# Reading an antibody interface on a cupin domain: course notes

## The surface under the antibody

The binder covers one face of a cupin domain-containing protein from the Patescibacteria group, made mostly of loops with a few strand residues among them. The binder is an antibody Fv, a heavy-chain and a light-chain variable domain. Residues are numbered sequentially along each chain, not by an antibody scheme.

Target sequence: MDILNITKEKGEKFKILAGTDRSQIGVMTIGPGEDSGPKEVHDGDQVIYVIEGEADVEFEGEHAALHEGEALIIPAGADHSIKNNGIETLFFLTFYAPPAY

Starting binder: VH: EVQLVESGGALVQPGRSLRLSCAASGFTISDHDMHWVRQAPGKGLEWVSGIYGLTGNGGYADSVKGRFTISRDNAKNSLYLQVNSLRAEDTALYYCVKMELEKVKGNILKKGFAYWGQGTLVTVSS VL: DIVMTQFPLSLPVTPGEPASISCRSSQSLFFFLTGNYLDWYLQKPGQSPQLLIYLASNRASGVPDRFSGSGSGTDFTLKISRVEAEDVGVYYCMQIYRGYTFGQGTRLEIK

Modelled complex:
Amino acid sequence: MDILNITKEKGEKFKILAGTDRSQIGVMTIGPGEDSGPKEVHDGDQVIYVIEGEADVEFEGEHAALHEGEALIIPAGADHSIKNNGIETLFFLTFYAPPAY
Amino acid sequence: EVQLVESGGALVQPGRSLRLSCAASGFTISDHDMHWVRQAPGKGLEWVSGIYGLTGNGGYADSVKGRFTISRDNAKNSLYLQVNSLRAEDTALYYCVKMELEKVKGNILKKGFAYWGQGTLVTVSS
Amino acid sequence: DIVMTQFPLSLPVTPGEPASISCRSSQSLFFFLTGNYLDWYLQKPGQSPQLLIYLASNRASGVPDRFSGSGSGTDFTLKISRVEAEDVGVYYCMQIYRGYTFGQGTRLEIK
Repeated sequence: MDILNITKEKGEKFKILAGTDRSQIGVMTIGPGEDSGPKEVHDGDQVIYVIEGEADVEFEGEHAALHEGEALIIPAGADHSIKNNGIETLFFLTFYAPPAY
Repeated sequence: EVQLVESGGALVQPGRSLRLSCAASGFTISDHDMHWVRQAPGKGLEWVSGIYGLTGNGGYADSVKGRFTISRDNAKNSLYLQVNSLRAEDTALYYCVKMELEKVKGNILKKGFAYWGQGTLVTVSS
Repeated sequence: DIVMTQFPLSLPVTPGEPASISCRSSQSLFFFLTGNYLDWYLQKPGQSPQLLIYLASNRASGVPDRFSGSGSGTDFTLKISRVEAEDVGVYYCMQIYRGYTFGQGTRLEIK
């Protein structure tokens, strides 16, 4: 059993912290005006939990603003992207079931 | 075998409407992202609209947003593009296009617009 | 929005010689986990476009190995090692990083 210190992992754009054959946990740190990467599709669900800042999550033409302490499930098969439209650093936990990476 | 057959293109006056159709075979249309790409005579390719497989929601190029509506009929395995308030600059050959997908280690890889119909011509002229 | 620029716009070539087409994007198309989000298409005279290369460097099914793609980030190249008469047409790059944007096209002609 590996205990993760999520807050110490802030800094790199994307970092996978741990995983099994069934789940994968990571973090992303995204600067103002930047995105998490291309619009992409996973074969599993992706859960996002915002630790700091605000996320603009788009999936399949729908938009949601996620604030600190808020979470969203991006279902398998949804074409999605995450962007930081704010002026502060966006830091969020991401969880994939099953692993994406 | 994947096949895409477009229809519904016509010569129309500005301000009129048309409904373009694309009959799909060899795959289930609701399982995939489907797209319309157009090409004005003597010009390059322009992505116009796409429909998302999961939600059925549409995306649009800025040039057609608010005037064009993409939709599908899963029972008929067909894709549609409602083109309203047509302008001269909408004159083009309209292609129905399917994105090729591949599952790779929990990801779904987009392998490009691998399947194109033959196109249906829309001409907007007074 | 991502702007795609191709050069040259016109490319006359002698059969049997190599050809090279460049495509530049206004922002990086690279993601370190999955690669570069850039496709290449060929539209032969009177035909629908056909996919040649996906994700910058992967040949689509049935595409001869004389076609190759390379590059990363903002600068991409399509190469034809030995041009054949059937290669005549207009070549388009397209970004798929966010949305779908074609370059303006490169017309390859036999001189």

The target face is rich in acid: D35, E40, D43, E60 and D79 lie in its loops, with E58 and E62 on nearby strands. K39 is a basic exception, and F14, P38, V41, P99 and Y101 offer greasier ground. In the starting model, the heavy chain covered the E60 and D43 regions, while the light chain sat over F14, D35 and P38.

All structures and binding effects described here were computed by a prediction model; none was measured in a laboratory. Each design below was compared with the reference, meaning the best design so far.

## CDR-H2, CDR-H3 and light-chain position 98

The first design combined four mutations: heavy-chain G53→R, K105→R and I108→S, with light-chain R98→Y. Versus the starting binder, it was predicted to bind better, and it became the reference. Light-chain R98 had formed a salt bridge with target D35; Y98 instead lay against K39 and E58 and hydrogen-bonded to E58. Heavy-chain S108 kept its backbone pairing with V41 and gained a hydrogen bond to D43. R53 and R105 made only slight contacts. The mutations arrived together, so none can claim the gain.

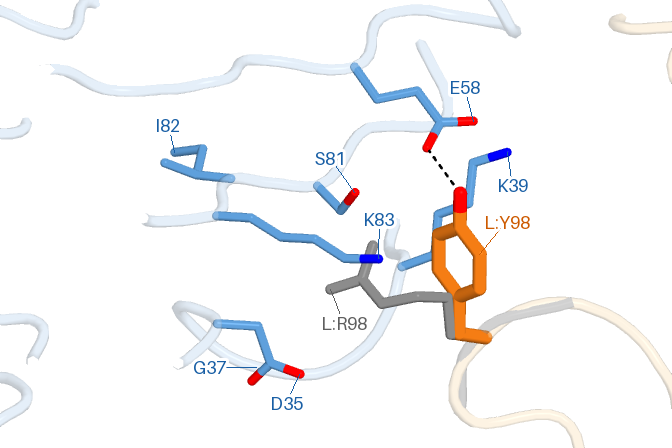
Close-up of light-chain R98→Y, with the old side chain in gray, the new one in orange and target residues, including D35, K39 and E58, in blue. Here and below, any dashes link polar atoms that lie close in one sampled model; only those that persist from model to model count as bonds in the text.

Introduced into this binder, heavy-chain N57→R was predicted to be a neutral change for binding, and the reference stayed as it was. N57 had hydrogen-bonded to the backbone of target E60 and to the side chain of E62. R57 kept the first bond, replaced the second with a salt bridge to E62 and touched G61. The contacts do not show why the added charge brought no gain.

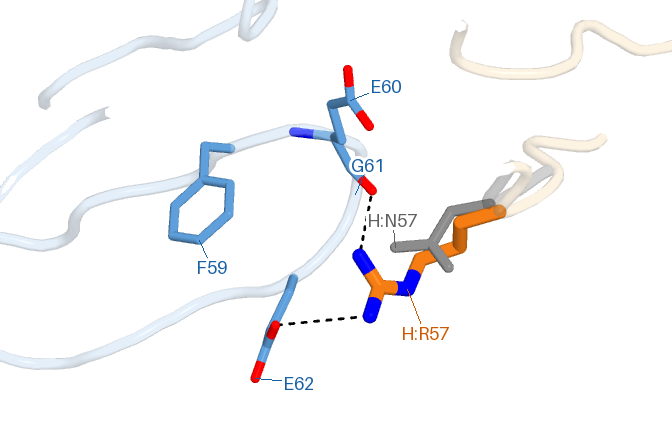
Close-up of heavy-chain N57→R near target residues E60, G61 and E62.

## The tip of CDR-H3 and light-chain position 99

Swapped into the reference, heavy-chain G106→R was predicted to boost binding to the target, and it was carried forward. G106 had paired backbone to backbone with target D43. R106 gave that up, but its side chain lay against P99 and hydrogen-bonded to the backbone of Y101. Glycine has no side chain to offer such contacts, which probably explains the gain.

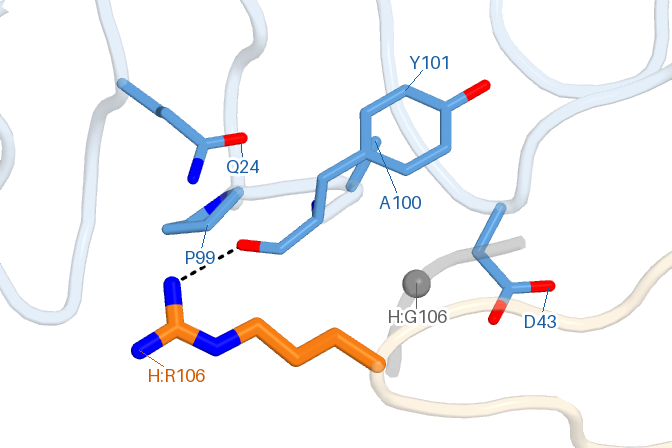
Close-up of heavy-chain G106→R near target residues D43, P99 and Y101.

With heavy-chain R106→M, the predicted association with the target seemed to deteriorate severely, so R106 stayed. M106 made only a slight contact with A100, losing both the P99 packing and the hydrogen bond to Y101. Methionine is long but has no charged, hydrogen-bonding end, a likely reason for the loss.

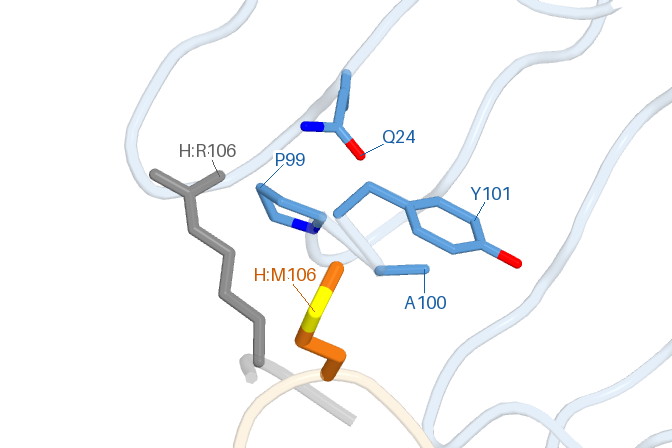
Close-up of heavy-chain R106→M near target residues P99, A100 and Y101.

Next came light-chain G99→D: a predicted improvement on the reference, and the new reference from here on. G99 had made no steady contact with the target, whereas D99 formed a salt bridge with K39. Opposite charges attract, so an acid facing the one lysine in this region plausibly accounts for the gain.

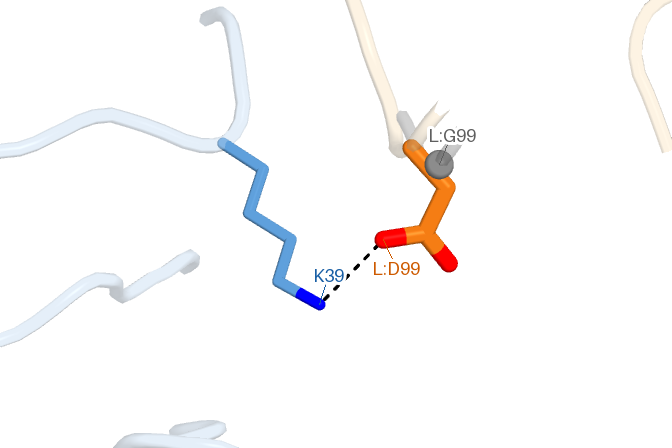
Close-up of light-chain G99→D near target residue K39.

Versus this reference, heavy-chain R106→G was predicted to bind worse and was not kept. G106 recovered the backbone pairing with target D43, and neighboring S108 again paired with V41. The arginine's contacts with P99 and Y101 disappeared. The recovered backbone bonds apparently did not make up for the missing side chain.

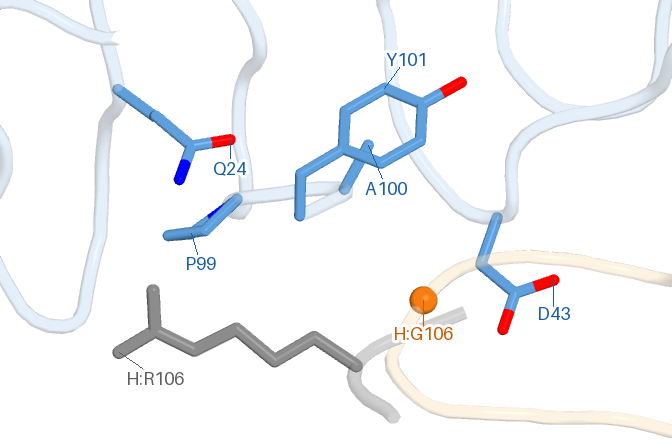
Close-up of heavy-chain R106→G near target residues D43, P99 and Y101.

Introduced into this binder, heavy-chain N107→H was a predicted setback for binding, and N107 was retained. N107 had touched target H42 and A100 and hydrogen-bonded to the backbone of D43. H107 bonded to the backbone of A100 instead and leaned on Y101. Nearby, S108 lost its backbone bond to D43, and L109 lost its contact with E40. The bulkier ring may have disturbed this crowded loop.

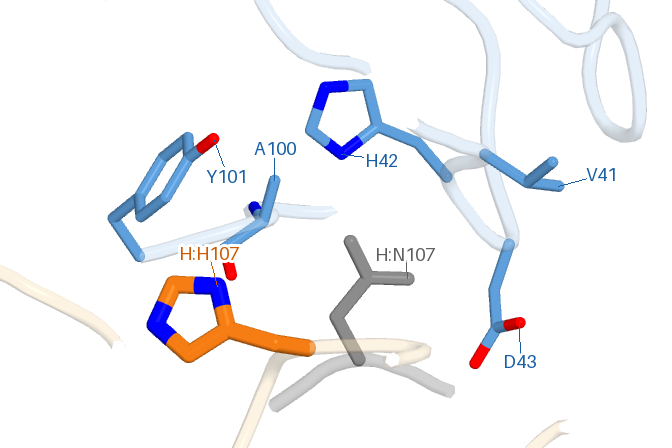
Close-up of heavy-chain N107→H near target residues H42, D43, A100 and Y101.

Swapped into the reference, heavy-chain L109→R was not predicted to alter binding to the target, so the reference did not change. L109 had rested against E40. R109 did the same, while also touching Y101 and hydrogen-bonding to the backbone of A100. These extra contacts would suggest a gain, and the model does not show what offset them.

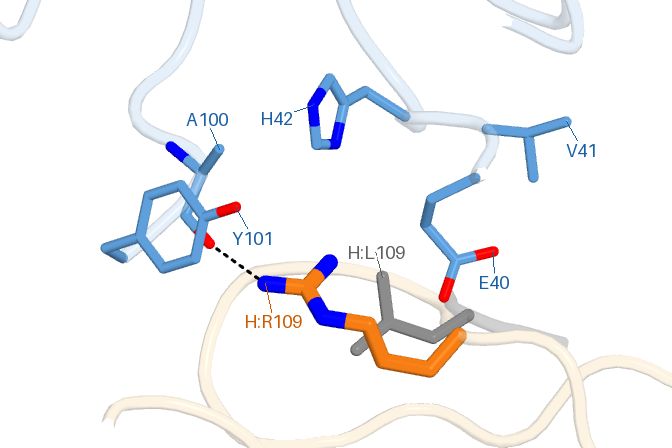
Close-up of heavy-chain L109→R near target residues E40, A100 and Y101.

## CDR-H2 and both third loops together

The next design carried heavy-chain R53→E, N107→H and L109→I, with light-chain Y98→G. With these, the predicted association with the target seemed to deteriorate severely, and the set was dropped. The model did not settle on a trustworthy arrangement, so its new contacts cannot be read. Y98→G removed a side chain that had met K39 and E58, and R53→E placed an acid where R53 had lightly touched E60. Either could have hurt, but the design cannot separate them.

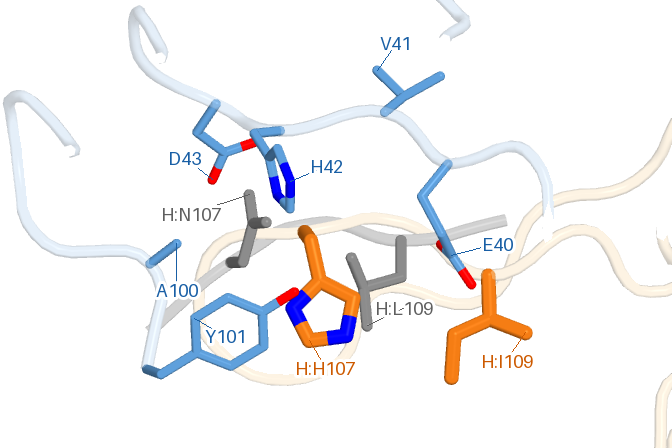
Close-up of heavy-chain N107→H and L109→I near target residues E40, H42, D43 and Y101.

## The charged arms of CDR-H3

Then heavy-chain K103→R was set against the target: no predicted change from the reference, which stood. K103 had formed a salt bridge with target D43, and R103 formed one too. Both side chains are long and positively charged, so the similar result is unsurprising.

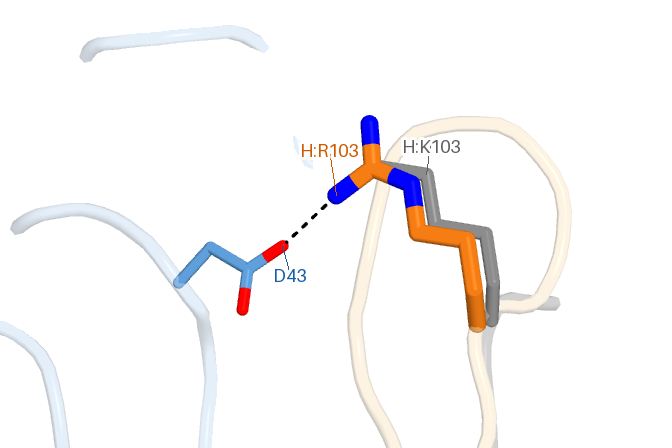
Close-up of heavy-chain K103→R near target residue D43.

Versus the reference, heavy-chain K110→N was predicted to bind far worse, and K110 was kept. K110 had formed a salt bridge with target D79, hydrogen-bonded to the backbone of K39 and packed against E40. N110 made no steady contact. Asparagine is shorter and uncharged, so it could not replace the salt bridge, a probable cause of the large loss.

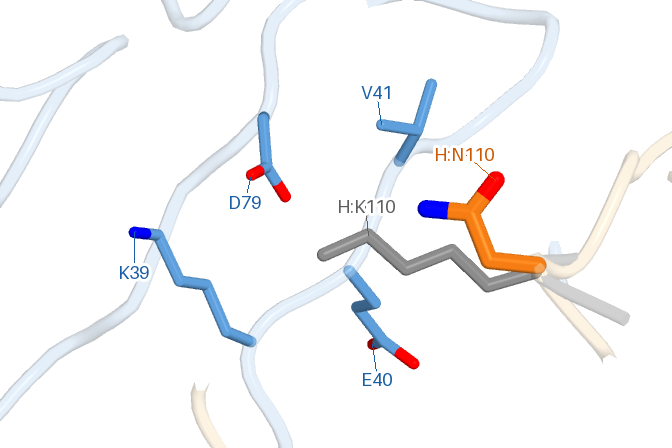
Close-up of heavy-chain K110→N near target residues K39, E40 and D79.

## The light-chain tyrosines and the heavy-chain center

Introduced into this binder, light-chain Y97→S was a severe predicted setback for binding, and it was rejected. Y97 had hydrogen-bonded to target D35, covered G37 and P38, and paired through its backbone with K39. With S97 the model gave no reliable placement. Serine keeps a hydroxyl but has no aromatic ring, so the lost packing surface is a likely factor.

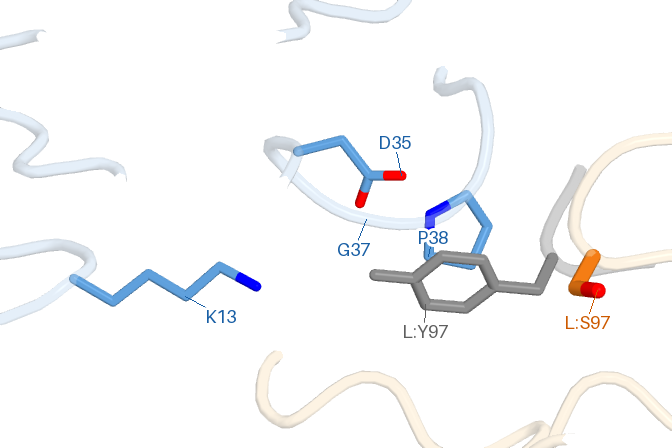
Close-up of light-chain Y97→S near target residues D35, G37 and P38.

Another design joined heavy-chain D33→W and Y52→K with light-chain Y37→K and I96→Y. Swapped into the reference, these changes were predicted to impair binding to the target severely, and none was carried forward. W33 packed against V41 and D79, and K37 gained a salt bridge with E40. Y52, however, had hydrogen-bonded to K39 and covered E60, G61 and D79, while K52 made only faint contacts. Losing that aromatic surface may have mattered, though the four effects cannot be separated.

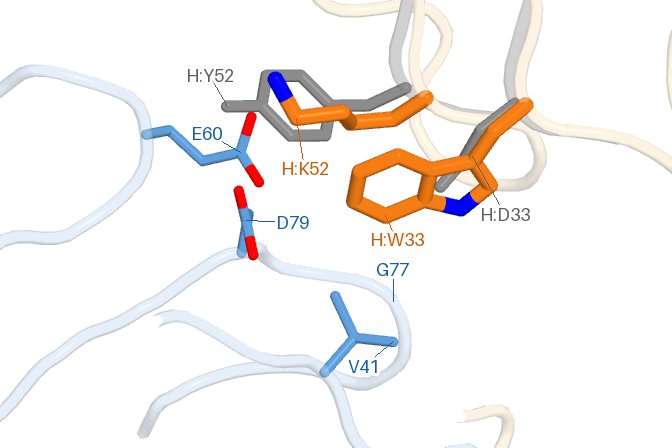
Close-up of heavy-chain Y52→K and D33→W near target residues V41, E60 and D79, with the old binder laid onto the new pose.

The following design held heavy-chain L54→F, L101→V and R106→Q, with light-chain F32→Y. With them, the predicted association with the target seemed to deteriorate severely, and the reference remained. F54 still packed against P75 and A78, and Y32 added a hydrogen bond to the backbone of F14. V101, however, lost L101's contact with V41, and Q106 bonded to the backbone of D21 rather than Y101. The loss of R106's contacts fits the earlier results, but its share is unknown.

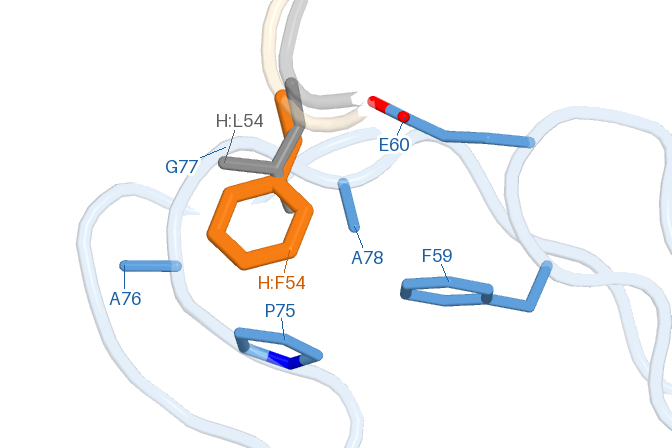
Close-up of heavy-chain L54→F near target residues F59, E60, P75 and A78.

Light-chain Y37→F was then tried alone against the target: a large predicted regression from the reference, so Y37 stayed. Both side chains rested against P38, but only Y37 hydrogen-bonded to E40. The mutation removes just a hydroxyl, so losing that polar contact is the likeliest cause. Heavy-chain R106 also lost its bond to Y101, so the effect may have spread.

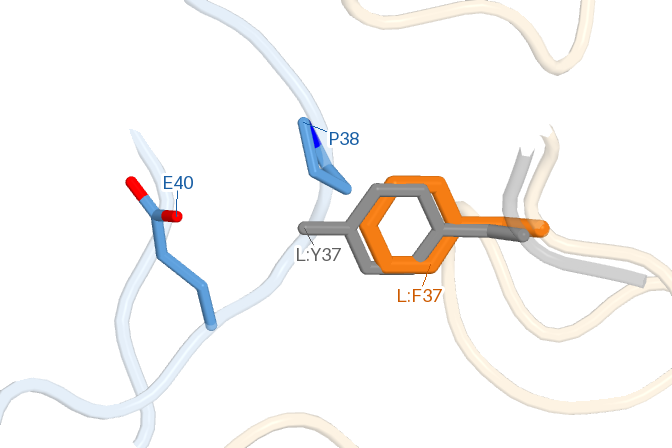
Close-up of light-chain Y37→F near target residues P38 and E40.

## CDR-H2 and CDR-H3 revisited

A further design grouped four heavy-chain mutations: L54→D, S108→N, L109→R and K110→P. Versus the reference, it was predicted to bind far worse, and it was set aside. The whole binding pose shifted. L54 had packed against P75 and A78; D54 instead lay near D43, another acid. N108 kept a hydrogen bond to D43, but R109 and P110 made no steady contact. Losing the K110 salt bridge probably contributed, since K110→N alone had also been costly.

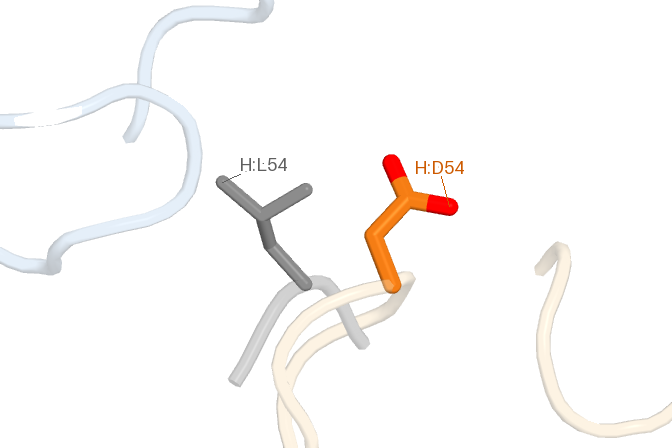
Close-up of heavy-chain L54→D, with the old binder laid onto the new pose and no target residue close enough to be drawn.

The next set was heavy-chain T55→I, N57→H and S108→M, with light-chain F32→S. Introduced into this binder, it was a severe predicted setback for binding, and the reference was unchanged. I55 still packed against F59 and E60 but lost T55's side-chain bond to E60. H57 lost both of N57's hydrogen bonds, M108 lost S108's side-chain bond to D43, and S32 no longer touched F14. Several polar and greasy contacts vanished together, so the blame cannot be divided.

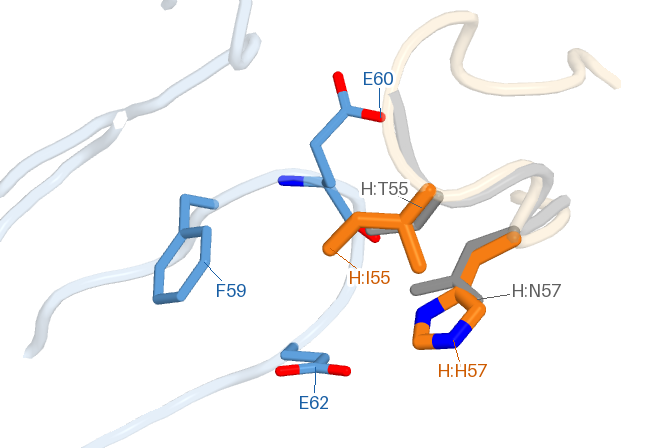
Close-up of heavy-chain T55→I and N57→H near target residues F59, E60 and E62.

## The finished interface

The best design was therefore the one that gained light-chain D99. It differs from the start by heavy-chain G53→R, K105→R, G106→R and I108→S, and light-chain R98→Y and G99→D. It was predicted to bind far better than the starting binder.

Final binder: VH: EVQLVESGGALVQPGRSLRLSCAASGFTISDHDMHWVRQAPGKGLEWVSGIYRLTGNGGYADSVKGRFTISRDNAKNSLYLQVNSLRAEDTALYYCVKMELEKVRRNSLKKGFAYWGQGTLVTVSS VL: DIVMTQFPLSLPVTPGEPASISCRSSQSLFFFLTGNYLDWYLQKPGQSPQLLIYLASNRASGVPDRFSGSGSGTDFTLKISRVEAEDVGVYYCMQIYYDYTFGQGTRLEIK

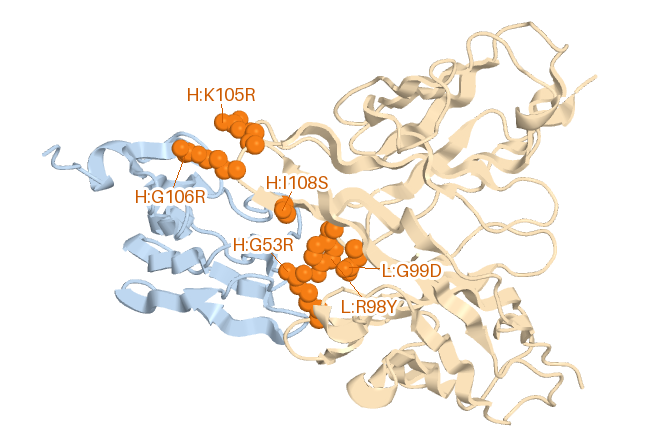
The whole final complex, with the target in pale blue, the binder in pale orange and the side chains that differ from the start as orange spheres.

## What this target wants from a binder

The predictions favor positive charge in CDR-H3, facing the target's acids. Heavy-chain position 110 wants lysine for D79; asparagine alone was very costly. Position 103 accepts lysine or arginine opposite D43. Position 106 favors arginine, which reaches P99 and Y101, over glycine and especially methionine.

The light chain needs aromatic side chains with polar ends. Y97 covers G37 and P38 and bonds to D35, while Y37 needs its hydroxyl for E40. Beside them, an acid at position 99 suits K39.

Some positions are more forgiving. Asparagine and arginine performed alike at heavy-chain position 57, as did leucine and arginine at 109. Position 107 favors asparagine over histidine.

Other lessons are tentative because the mutations came in groups. Keeping Y52, L54 and T55 on the heavy chain, and F32 on the light chain, looks prudent. New acids near E60 or D43 look risky, although D33 already sits close to E60 and D79 in the best design. Above all, the predictions advise against trimming side chains that hold a salt bridge or cover the loop around P38.